Student: The target is a NIPSNAP domain-containing protein from Alkalihalobacillus, possibly just one domain of it: MTKELQIFMEYKVKQEMIEEYEKLMSSILQQLEVLGATDINWFVASDQPYLYVEMFKVETHRQYEEIKQIRQSTSEPIFGKMIPLIEGGEKKIHCWAFERKE

The starting design is an antibody Fv, numbered sequentially along each chain: VH: QVQLVESGGGVVQPGRSLRLSCAASGFSDRRVQFHWVRQAPGKGLEWVAVIYFDGVIKSYIESVKGRFTISRDNSKNTLYLQMNSLRVEDTAVYYCALLQFSNGKSEFNWGQGTLVTVSS VL: DVVMTQSPLSLAVTLGQPASISCRSTQSLNKVLRRFLRNWFQQRPGQSPRRLIYKASNRDSGVPDRFSGSESGTDFTLKISRVEAEDVGLYYCMQYLSGKYTFGQGTKVEIK

In silico complex, binder last:
């Protein structure tokens, strides 16, 4: 009944937008908390330039679907501000949900 | 422990300006929102504005857009509300509030409020 | 665009009896996410507000277990299982939507 999902979100940030992106990210990560996500982590790849990963947990598949939709919406007042900073835009924000096997 | 202390309230005529301050302490996480909420005498709570930790994300209730500006000075841990073109209906106790998140939980802390009276 | 309708606006309760306050919001987005966006606040006479409930049903630290929150669709409800003298005051629901927060009109709770 409480089988939570591990979410993985991956994208590349435009090189010229890194400073703007990193400044915005405290608000992005906080907004995930507002939407009920937990265990939120933010990474940059150590050996691939401009590649960032967000990892967080949600309670249900429906919550995951709703968050994914919001993250890809250019009109969303907070998450939409991130999209112009992403190489390839909303279509290149890759998102998966995983169930813990152990 | 979070502490919030508002100041800057007073009596002013319509059309004038005031700047409210809120000294904030006892938070350490970047996952915070700073709010102004007001309460007109004998009336209910009305949310006014929010600013996030990074200072990039701000939002206002429609009735104050263009007149009020929320801002923060990170070096002084101080939240401001610049109120221009004040109207009689802006008369209220103004509360500073802080919403802080930590892994599925949050805290919502309030100051004691500062009174703004707009009258001729 | 969100309209927060709180009912009742005034409630007189006998000590030890239950009380129930409801809020209804205009349904616009995110049927599952709205649970996480719903809060209840208490304001005792002469005091600053304090939050009682967040995420529709989670009690804040130090809030007695006689307070509980629930939700059904566009409605969410605060219940006090046994009203005590210290529960006198104003109660407000609050909801986040699209970058903004909205309070209900408030409910005055009194002991009769």
């Amino acid at each position: 009944m409480t089988k939570e999902l591990q979410i993985f979100m991956e994208y590349k940030v435009k090189q010229e937008m890194i400073e703007e992106y990193e400044k915005l990210m405290s608000s992005i990560l906080q907004q995930l908390e507002v939407l009920g996500a937990t265990d939120i982590n933010w990474f940059v790849a150590s050996d691939q330039p401009y590649l960032y990963v967000e990892m967080f947990k949600v309670e249900t598949h429906r919550q995951y679907e709703e968050i994914k939709q919001i993250r890809q919406s250019t009109s969303e007042p907070i998450f939409g501000k991130m999209i112009p900073l992403i190489e390839g835009g909303e279509k290149k924000i890759h998102c998966w949900a995983f169930e813990r096997k152990e | 422990q979070v502490q919030l202390v508002e100041s800057g309230g007073g009596v002013v005529q319509p059309g004038r300006s005031l700047r409210l301050s809120c000294a904030a302490s006892g938070f350490s996480d970047r996952r915070v929102q700073f709010h102004w909420v007001r309460q007109a005498p004998g009336k209910g709570l009305e949310w006014v504005a929010v600013i996030y930790f990074d200072g990039v994300i701000k939002s206002y209730i429609e009735s104050v857009k263009g007149r009020f500006t929320i801002s923060r000075d990170n070096s002084k841990n101080t939240l401001y509300l610049q109120m221009n073109s004040l109207r009689v209906e802006d008369t209220a106790v103004y509360y500073c509030a802080l919403l802080q998140f930590s892994n599925g939980k949050s805290e919502f802390n309030w100051g004691q409020g500062t009174l703004v009276t707009v009258s001729s | 665009d969100v309209v927060m309708t709180q009912s009742p606006l005034s409630l007189a309760v006998t000590l030890g009896q239950p009380a129930s306050i409801s809020c209804r919001s205009t349904q616009s987005l995110n049927k599952v996410l709205r649970r996480f966006l719903r809060n209840w606040f208490q304001q005792r006479p002469g005091q600053s507000p304090r939050r009682l409930i967040y995420k529709a049903s989670n009690r804040d630290s130090g809030v007695p277990d006689r307070f509980s929150g629930s939700e059904s669709g566009t409605d969410f409800t605060l219940k006090i299982s046994r009203v005590e003298a210290e529960d006198v005051g104003l109660y407000y629901c609050m909801q986040y939507l699209s970058g903004k927060y909205t309070f209900g009109q408030g409910t005055k709770v009194e002991i009769k």

How does it sit?

Tutor: Mostly across the target's helices. The heavy chain covers target residues from Lys23 to Val34 and reaches loop residue Asp39. Light-chain CDR-L1 lies against target Val34 to Gly36 and Glu59 to Ile67. Nothing here is measured in a lab: the structures are computed, and each effect is judged from how a model rates the interface.

Student: Take heavy-chain Y52F and N103S. Tyr52 hydrogen-bonds to target Gln31, and Asn103 to target Glu33 and Asp39. Would this variant bind less well than the starting baseline?

Tutor: Yes, less well, by prediction. Phe52 still rests against target Ser27, Gln30 and Ile78 but has no hydroxyl for Gln31, while the shorter Ser103 only grazes Glu33. The lost hydrogen bonds probably explain it.

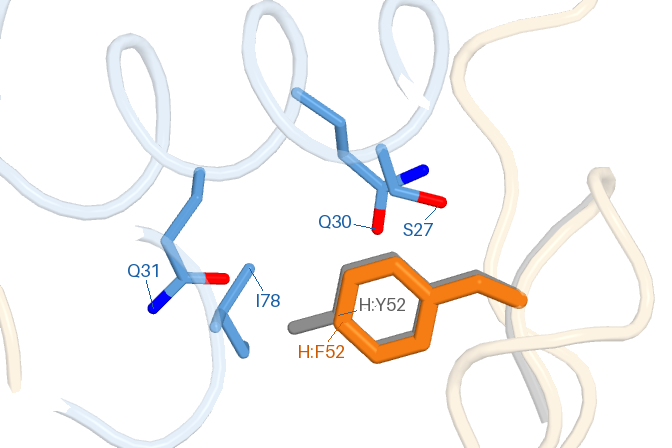
Heavy-chain Y52F near target Gln30 and Gln31, with the old side chain gray, the new one orange and target residues blue. Here and below, any dashes link polar atoms that lie close in one sampled model; the text follows the consensus of the predictions, so the two can differ.

Student: Heavy-chain R31D replaces a salt bridge partner of target Glu33, and light-chain V32K a residue touching target Arg62, Gln63 and Glu66. Would swapping to this variant improve our hit?

Tutor: No, a large predicted setback, with no reliable placement on the target. Charge repulsion is plausible, since Asp31 could face target Glu33, and Lys32 target Arg62.

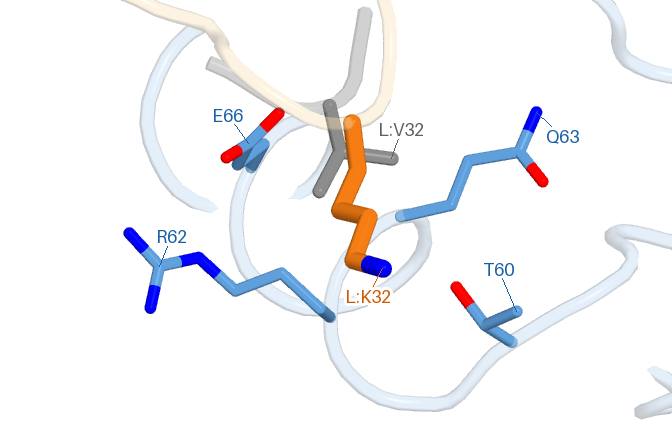
Light-chain V32K with target Arg62, Gln63 and Glu66.

Student: What about heavy-chain R30L and F101P? Arg30 only brushes target Ser26 and Gln30, while Phe101 lies against target Gln30, Glu33 and Val34. Does binding get worse or better?

Tutor: Much worse, most likely, and the model cannot settle on a complex. Proline removes the aromatic surface and may distort CDR-H3, though R30L could contribute.

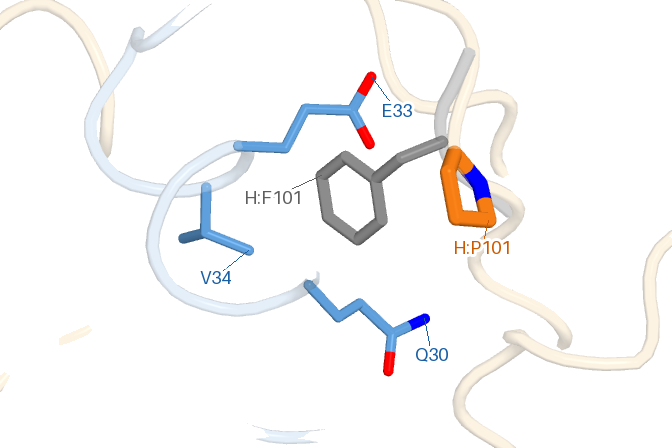
Heavy-chain F101P with target Gln30, Glu33 and Val34.

Student: Heavy-chain Y52F again removes the hydroxyl that meets target Gln31, now with light-chain R35Y, where arginine pairs with target Glu59. Does that tend to improve or spoil binding?

Tutor: It is predicted to spoil it badly. No dependable pose emerges, so I can only infer that losing a hydrogen bond and a salt bridge together is too costly.

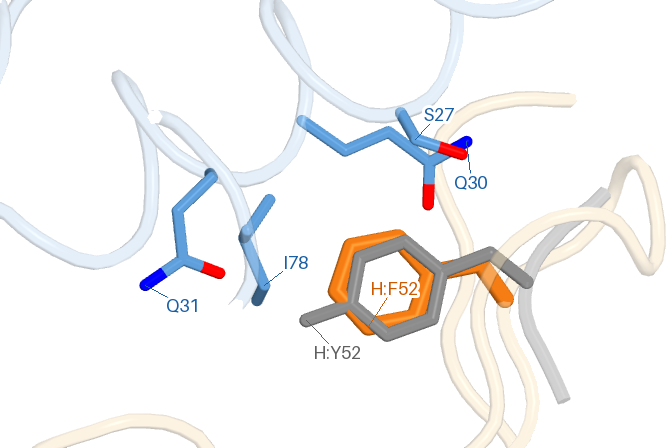
Heavy-chain Y52F with target Ser27, Gln30, Gln31 and Ile78.

Student: Consider heavy-chain F101W and light-chain Y96F. Both original rings touch target Val34, and Tyr96 hydrogen-bonds to target Gln31. Would this bind less well than the baseline?

Tutor: Yes, far less well in the prediction, which leaves the pose uncertain. Tryptophan may be too bulky against the helix, and phenylalanine cannot make that hydrogen bond.

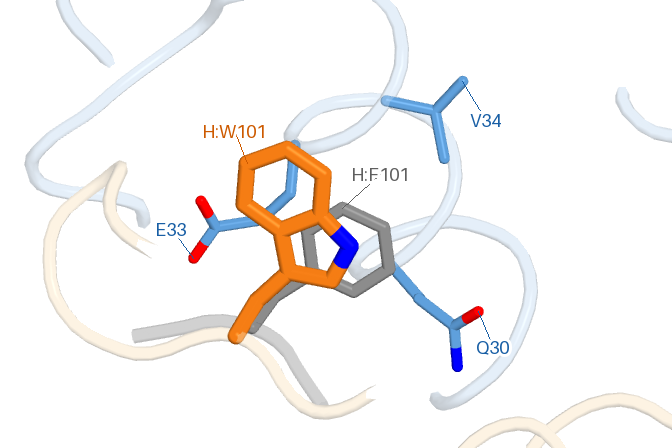
Heavy-chain F101W, laid onto the earlier design's pose, with target Gln30, Glu33 and Val34.

Student: Heavy-chain D54N alters the aspartate hydrogen-bonded to target Ser26 and Ser27, and heavy-chain F101Y the ring beside target Val34. Would this pair improve our hit?

Tutor: No, a major computed setback, again without a trustworthy pose. A neutral amide may accept the serines' hydrogen bonds less well, or the added hydroxyl may not fit.

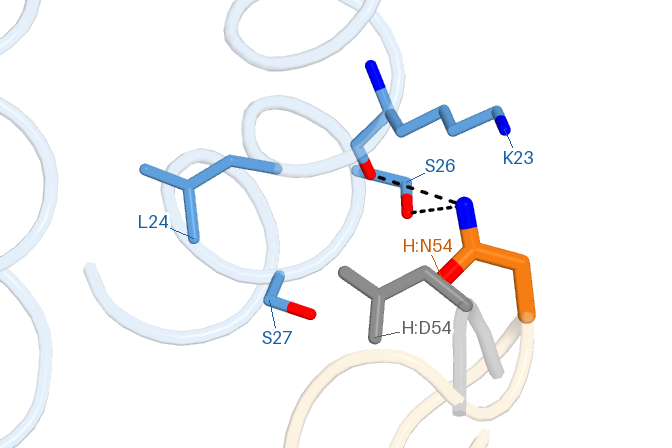
Heavy-chain D54N with target Ser26 and Ser27.

Student: Suppose heavy-chain D54N, at those same serines, comes with light-chain F36L. Phe36 covers target Leu35, Gly36, Glu59 and Gln63. Worse or better?

Tutor: Far worse, the model suggests, and it finds no convincing arrangement. Leucine offers less flat surface than phenylalanine. D54N is suspect after appearing twice, but is never seen alone.

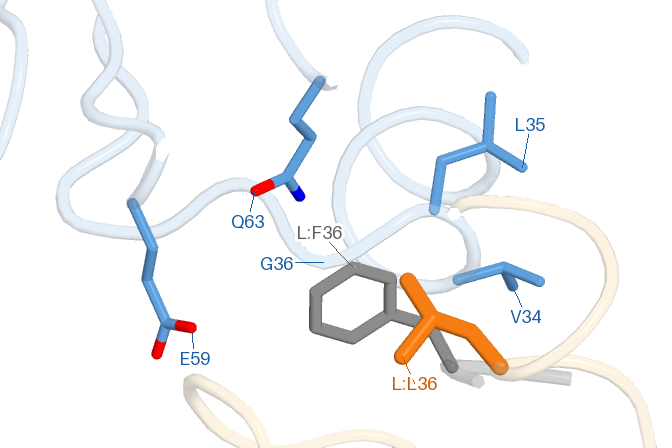
Light-chain F36L with target Leu35, Gly36, Glu59 and Gln63.

Student: Next are heavy-chain N103V and light-chain S98D. Asn103 bonds to target Glu33 and Asp39, while Ser98 just skims target Pro77. Do these improve or spoil binding?

Tutor: They spoil predicted binding severely. Val103 makes no lasting contact, and neighbouring heavy-chain Gly104 loses its backbone bond to Glu33. Asp98 also lands near target Glu76, so repulsion probably adds to the loss.

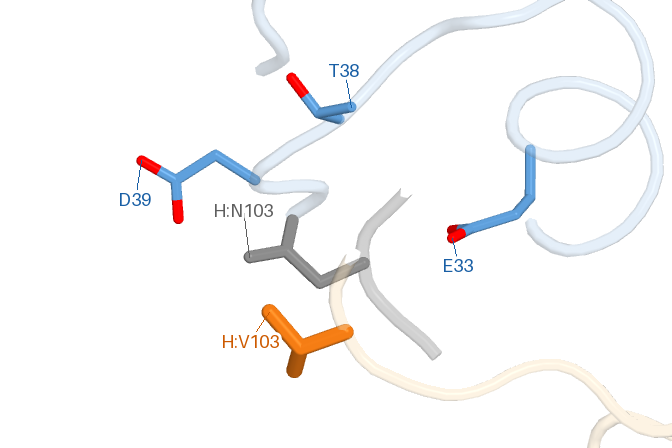
Heavy-chain N103V with target Glu33, Thr38 and Asp39.

Student: Heavy-chain R31G and light-chain R35S replace the arginines paired with target Glu33 and Glu59, respectively. Would the variant bind less well?

Tutor: Yes, it is expected to bind far less well. Both salt bridges vanish, as do hydrogen bonds from heavy-chain Gln33, Asn103 and Gly104. The long, positive side chains may help hold the surrounding interface in place.

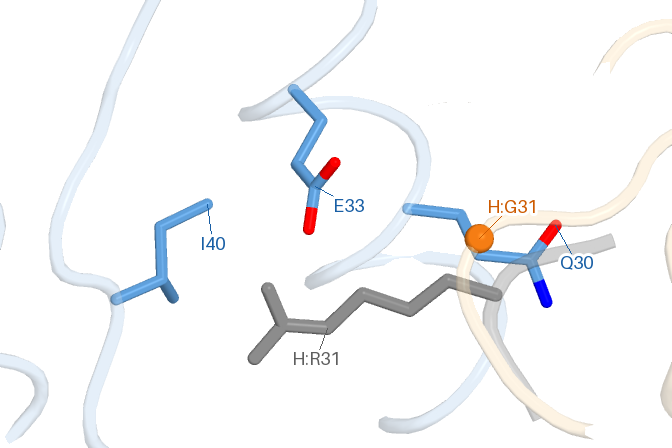
Heavy-chain R31G with target Gln30, Glu33 and Ile40.

Student: Now heavy-chain F53L and light-chain N30F. Phe53 has no consistent target contact, and Asn30 only grazes target Glu66 and Ile70. Would swapping improve our hit?

Tutor: Yes, a predicted improvement, and this becomes the baseline. Phe30 settles against Glu66 and Ile70, while Leu53 stays out of contact and heavy-chain Asp54 loses a bond to the backbone of target Ser27. Covering more nonpolar surface is the likely gain, although F53L could act indirectly.

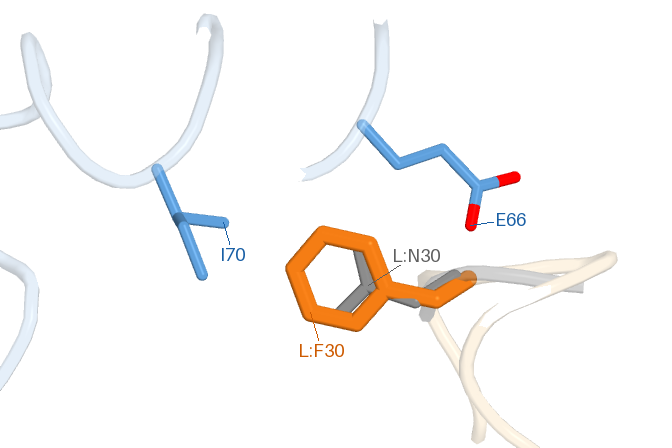
Light-chain N30F with target Glu66 and Ile70.

Student: On that baseline, take light-chain L33H and F36H. Leu33 nestles against target Leu35, Glu66 and Ile67, and Phe36 against target Leu35, Gly36, Glu59 and Gln63. Does binding get worse or better?

Tutor: Worse, most likely. His33 touches only Gln63 and loses a backbone bond to Glu66, while His36 keeps just Leu35 and Gly36. Polar rings seem poorly suited to this partly hydrophobic patch.

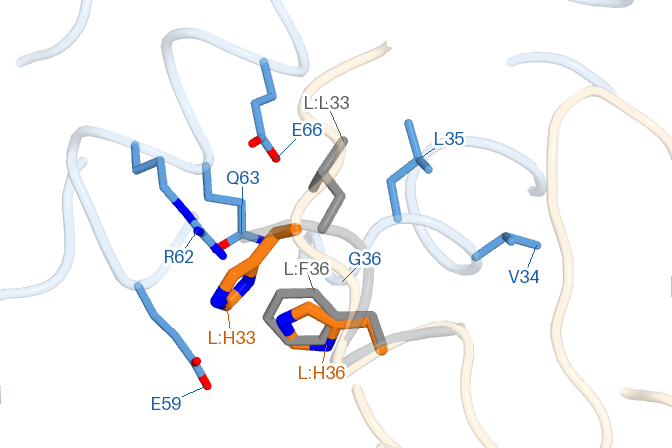
Light-chain L33H and F36H with target Leu35, Gly36, Gln63 and Glu66.

Student: How about light-chain V32Q and L33N? Val32 touches target Arg62 and Gln63, Leu33 reaches target Leu35 and Ile67, and both backbones bond to target Glu66. Do they improve or spoil things?

Tutor: They greatly spoil the modelled binding. Both residues keep only their backbone bonds. Light-chain Phe30 also loses its packing, and light-chain Lys31 its backbone bond to Glu66. As with histidine, a polar residue at 33 may fail to seat the loop.

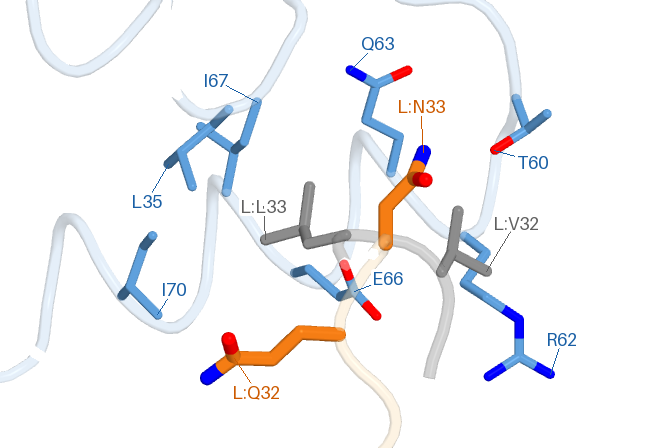
Light-chain L33N and V32Q with target Leu35, Arg62, Glu66 and Ile67.

Student: Heavy-chain R31K changes the arginine touching target Gln30 and Glu33, and light-chain Y96F the tyrosine bonded to target Gln31. Would this bind less well than the baseline?

Tutor: Yes, far less well, as computed. Lys31 keeps the Glu33 salt bridge but leaves Gln30, and heavy-chain Asp54 loses its bond to target Ser26. Phe96 hardly reaches Gln31, so the missing hydroxyl is a plausible cause.

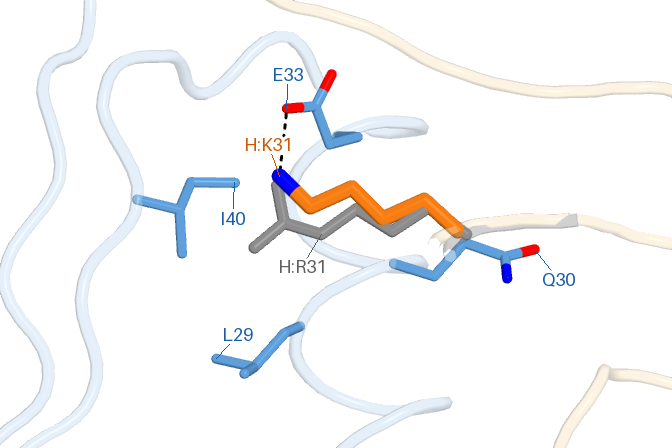
Heavy-chain R31K with target Leu29, Gln30, Glu33 and Ile40.

Student: And heavy-chain R31K with light-chain R35K, at the salt bridges to target Glu33 and Glu59? Would that improve our hit?

Tutor: No, a predicted setback, though a smaller one. Both bridges survive, but Lys31 again misses target Gln30. Arginine's broad tip may offer something beyond charge. The comparison also suggests that light-chain Y96F costs more than R35K.

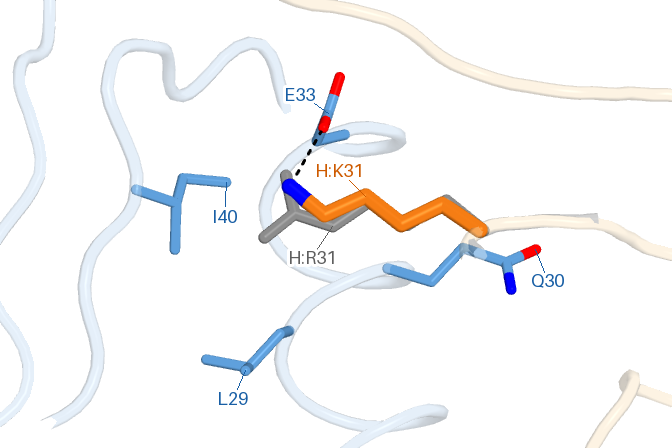
Heavy-chain R31K with target Gln30 and Glu33.

Student: Take light-chain V32N and L37F. Val32 touches target Arg62 and Gln63 and bonds to target Glu66 through its backbone, while Leu37 touches target Val34. Worse or better?

Tutor: Better, most likely, so both mutations join the baseline. Asn32 adds hydrogen bonds involving Gln63 and Glu66, and Phe37 spans target Val34 and Leu35. Light-chain Leu33 shifts from Leu35 to Gln63, and light-chain Phe36 leaves target Glu59. Asparagine may fit where the longer glutamine made no extra bonds, but the larger ring could equally explain the gain.

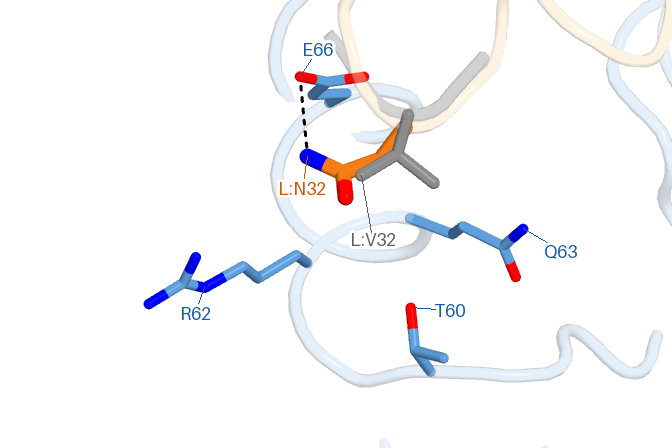
Light-chain V32N with target Arg62, Gln63 and Glu66.

Student: Heavy-chain G104S changes a glycine whose backbone bonds to target Glu33, and light-chain Y96M the tyrosine meeting target Gln31 and Val34. Does this improve or spoil binding?

Tutor: It is expected to spoil it badly. Met96 keeps only Val34, Ser104 loses its bond, and heavy-chain Asn103 loses its bonds to target Glu33 and Asp39. A new bond from light-chain Ser98 to target Glu76 does not compensate. The CDR-H3 turn may need glycine's flexibility.

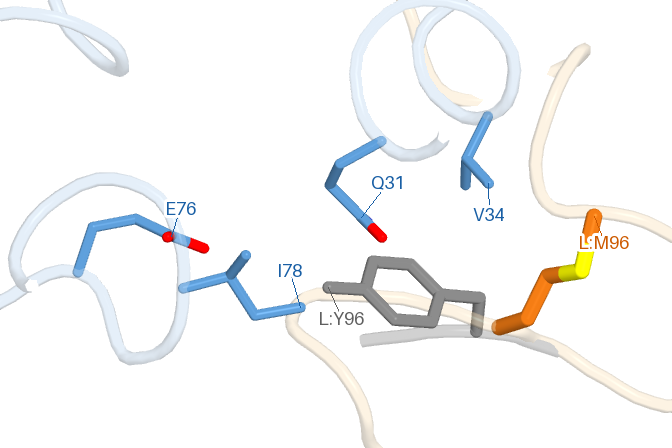
Light-chain Y96M with target Gln31, Val34, Glu76 and Ile78.

Student: Which design is best overall?

Tutor: The one carrying heavy-chain F53L and light-chain N30F, V32N and L37F. It is predicted to bind far better than the start, with a confidently modelled interface: VH: QVQLVESGGGVVQPGRSLRLSCAASGFSDRRVQFHWVRQAPGKGLEWVAVIYLDGVIKSYIESVKGRFTISRDNSKNTLYLQMNSLRVEDTAVYYCALLQFSNGKSEFNWGQGTLVTVSS VL: DVVMTQSPLSLAVTLGQPASISCRSTQSLFKNLRRFFRNWFQQRPGQSPRRLIYKASNRDSGVPDRFSGSESGTDFTLKISRVEAEDVGLYYCMQYLSGKYTFGQGTKVEIK

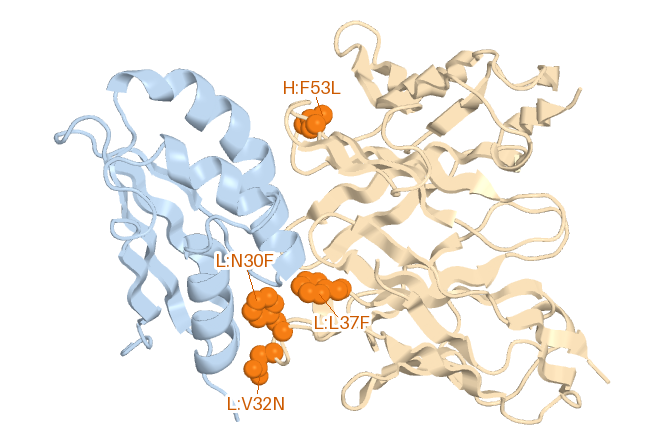
The final complex, with the target pale blue, the binder pale orange and side chains that differ from the start as orange spheres.

Student: So what does this target want from a binder?

Tutor: Every variant pairs two mutations, so preferences at single positions are inferences. The predictions favor keeping arginines at heavy-chain 31 and light-chain 35 for target Glu33 and Glu59, and tyrosines at heavy-chain 52 and light-chain 96 for target Gln31. In the heavy chain they also favor Asp54 by target Ser27, Phe101 against the helix, and Asn103 with Gly104 at target Glu33 and Asp39.

The room for gains appears in light-chain CDR-L1: Phe30 over target Ile70, Asn32 bonding to target Gln63 and Glu66, and Phe37 over target Val34 and Leu35, with Leu33 and Phe36 kept hydrophobic. The predictions argue against polar replacements for those last two, removing the tyrosine hydroxyls, trading the arginines even for lysine, and placing acids near target Glu33 or Glu76.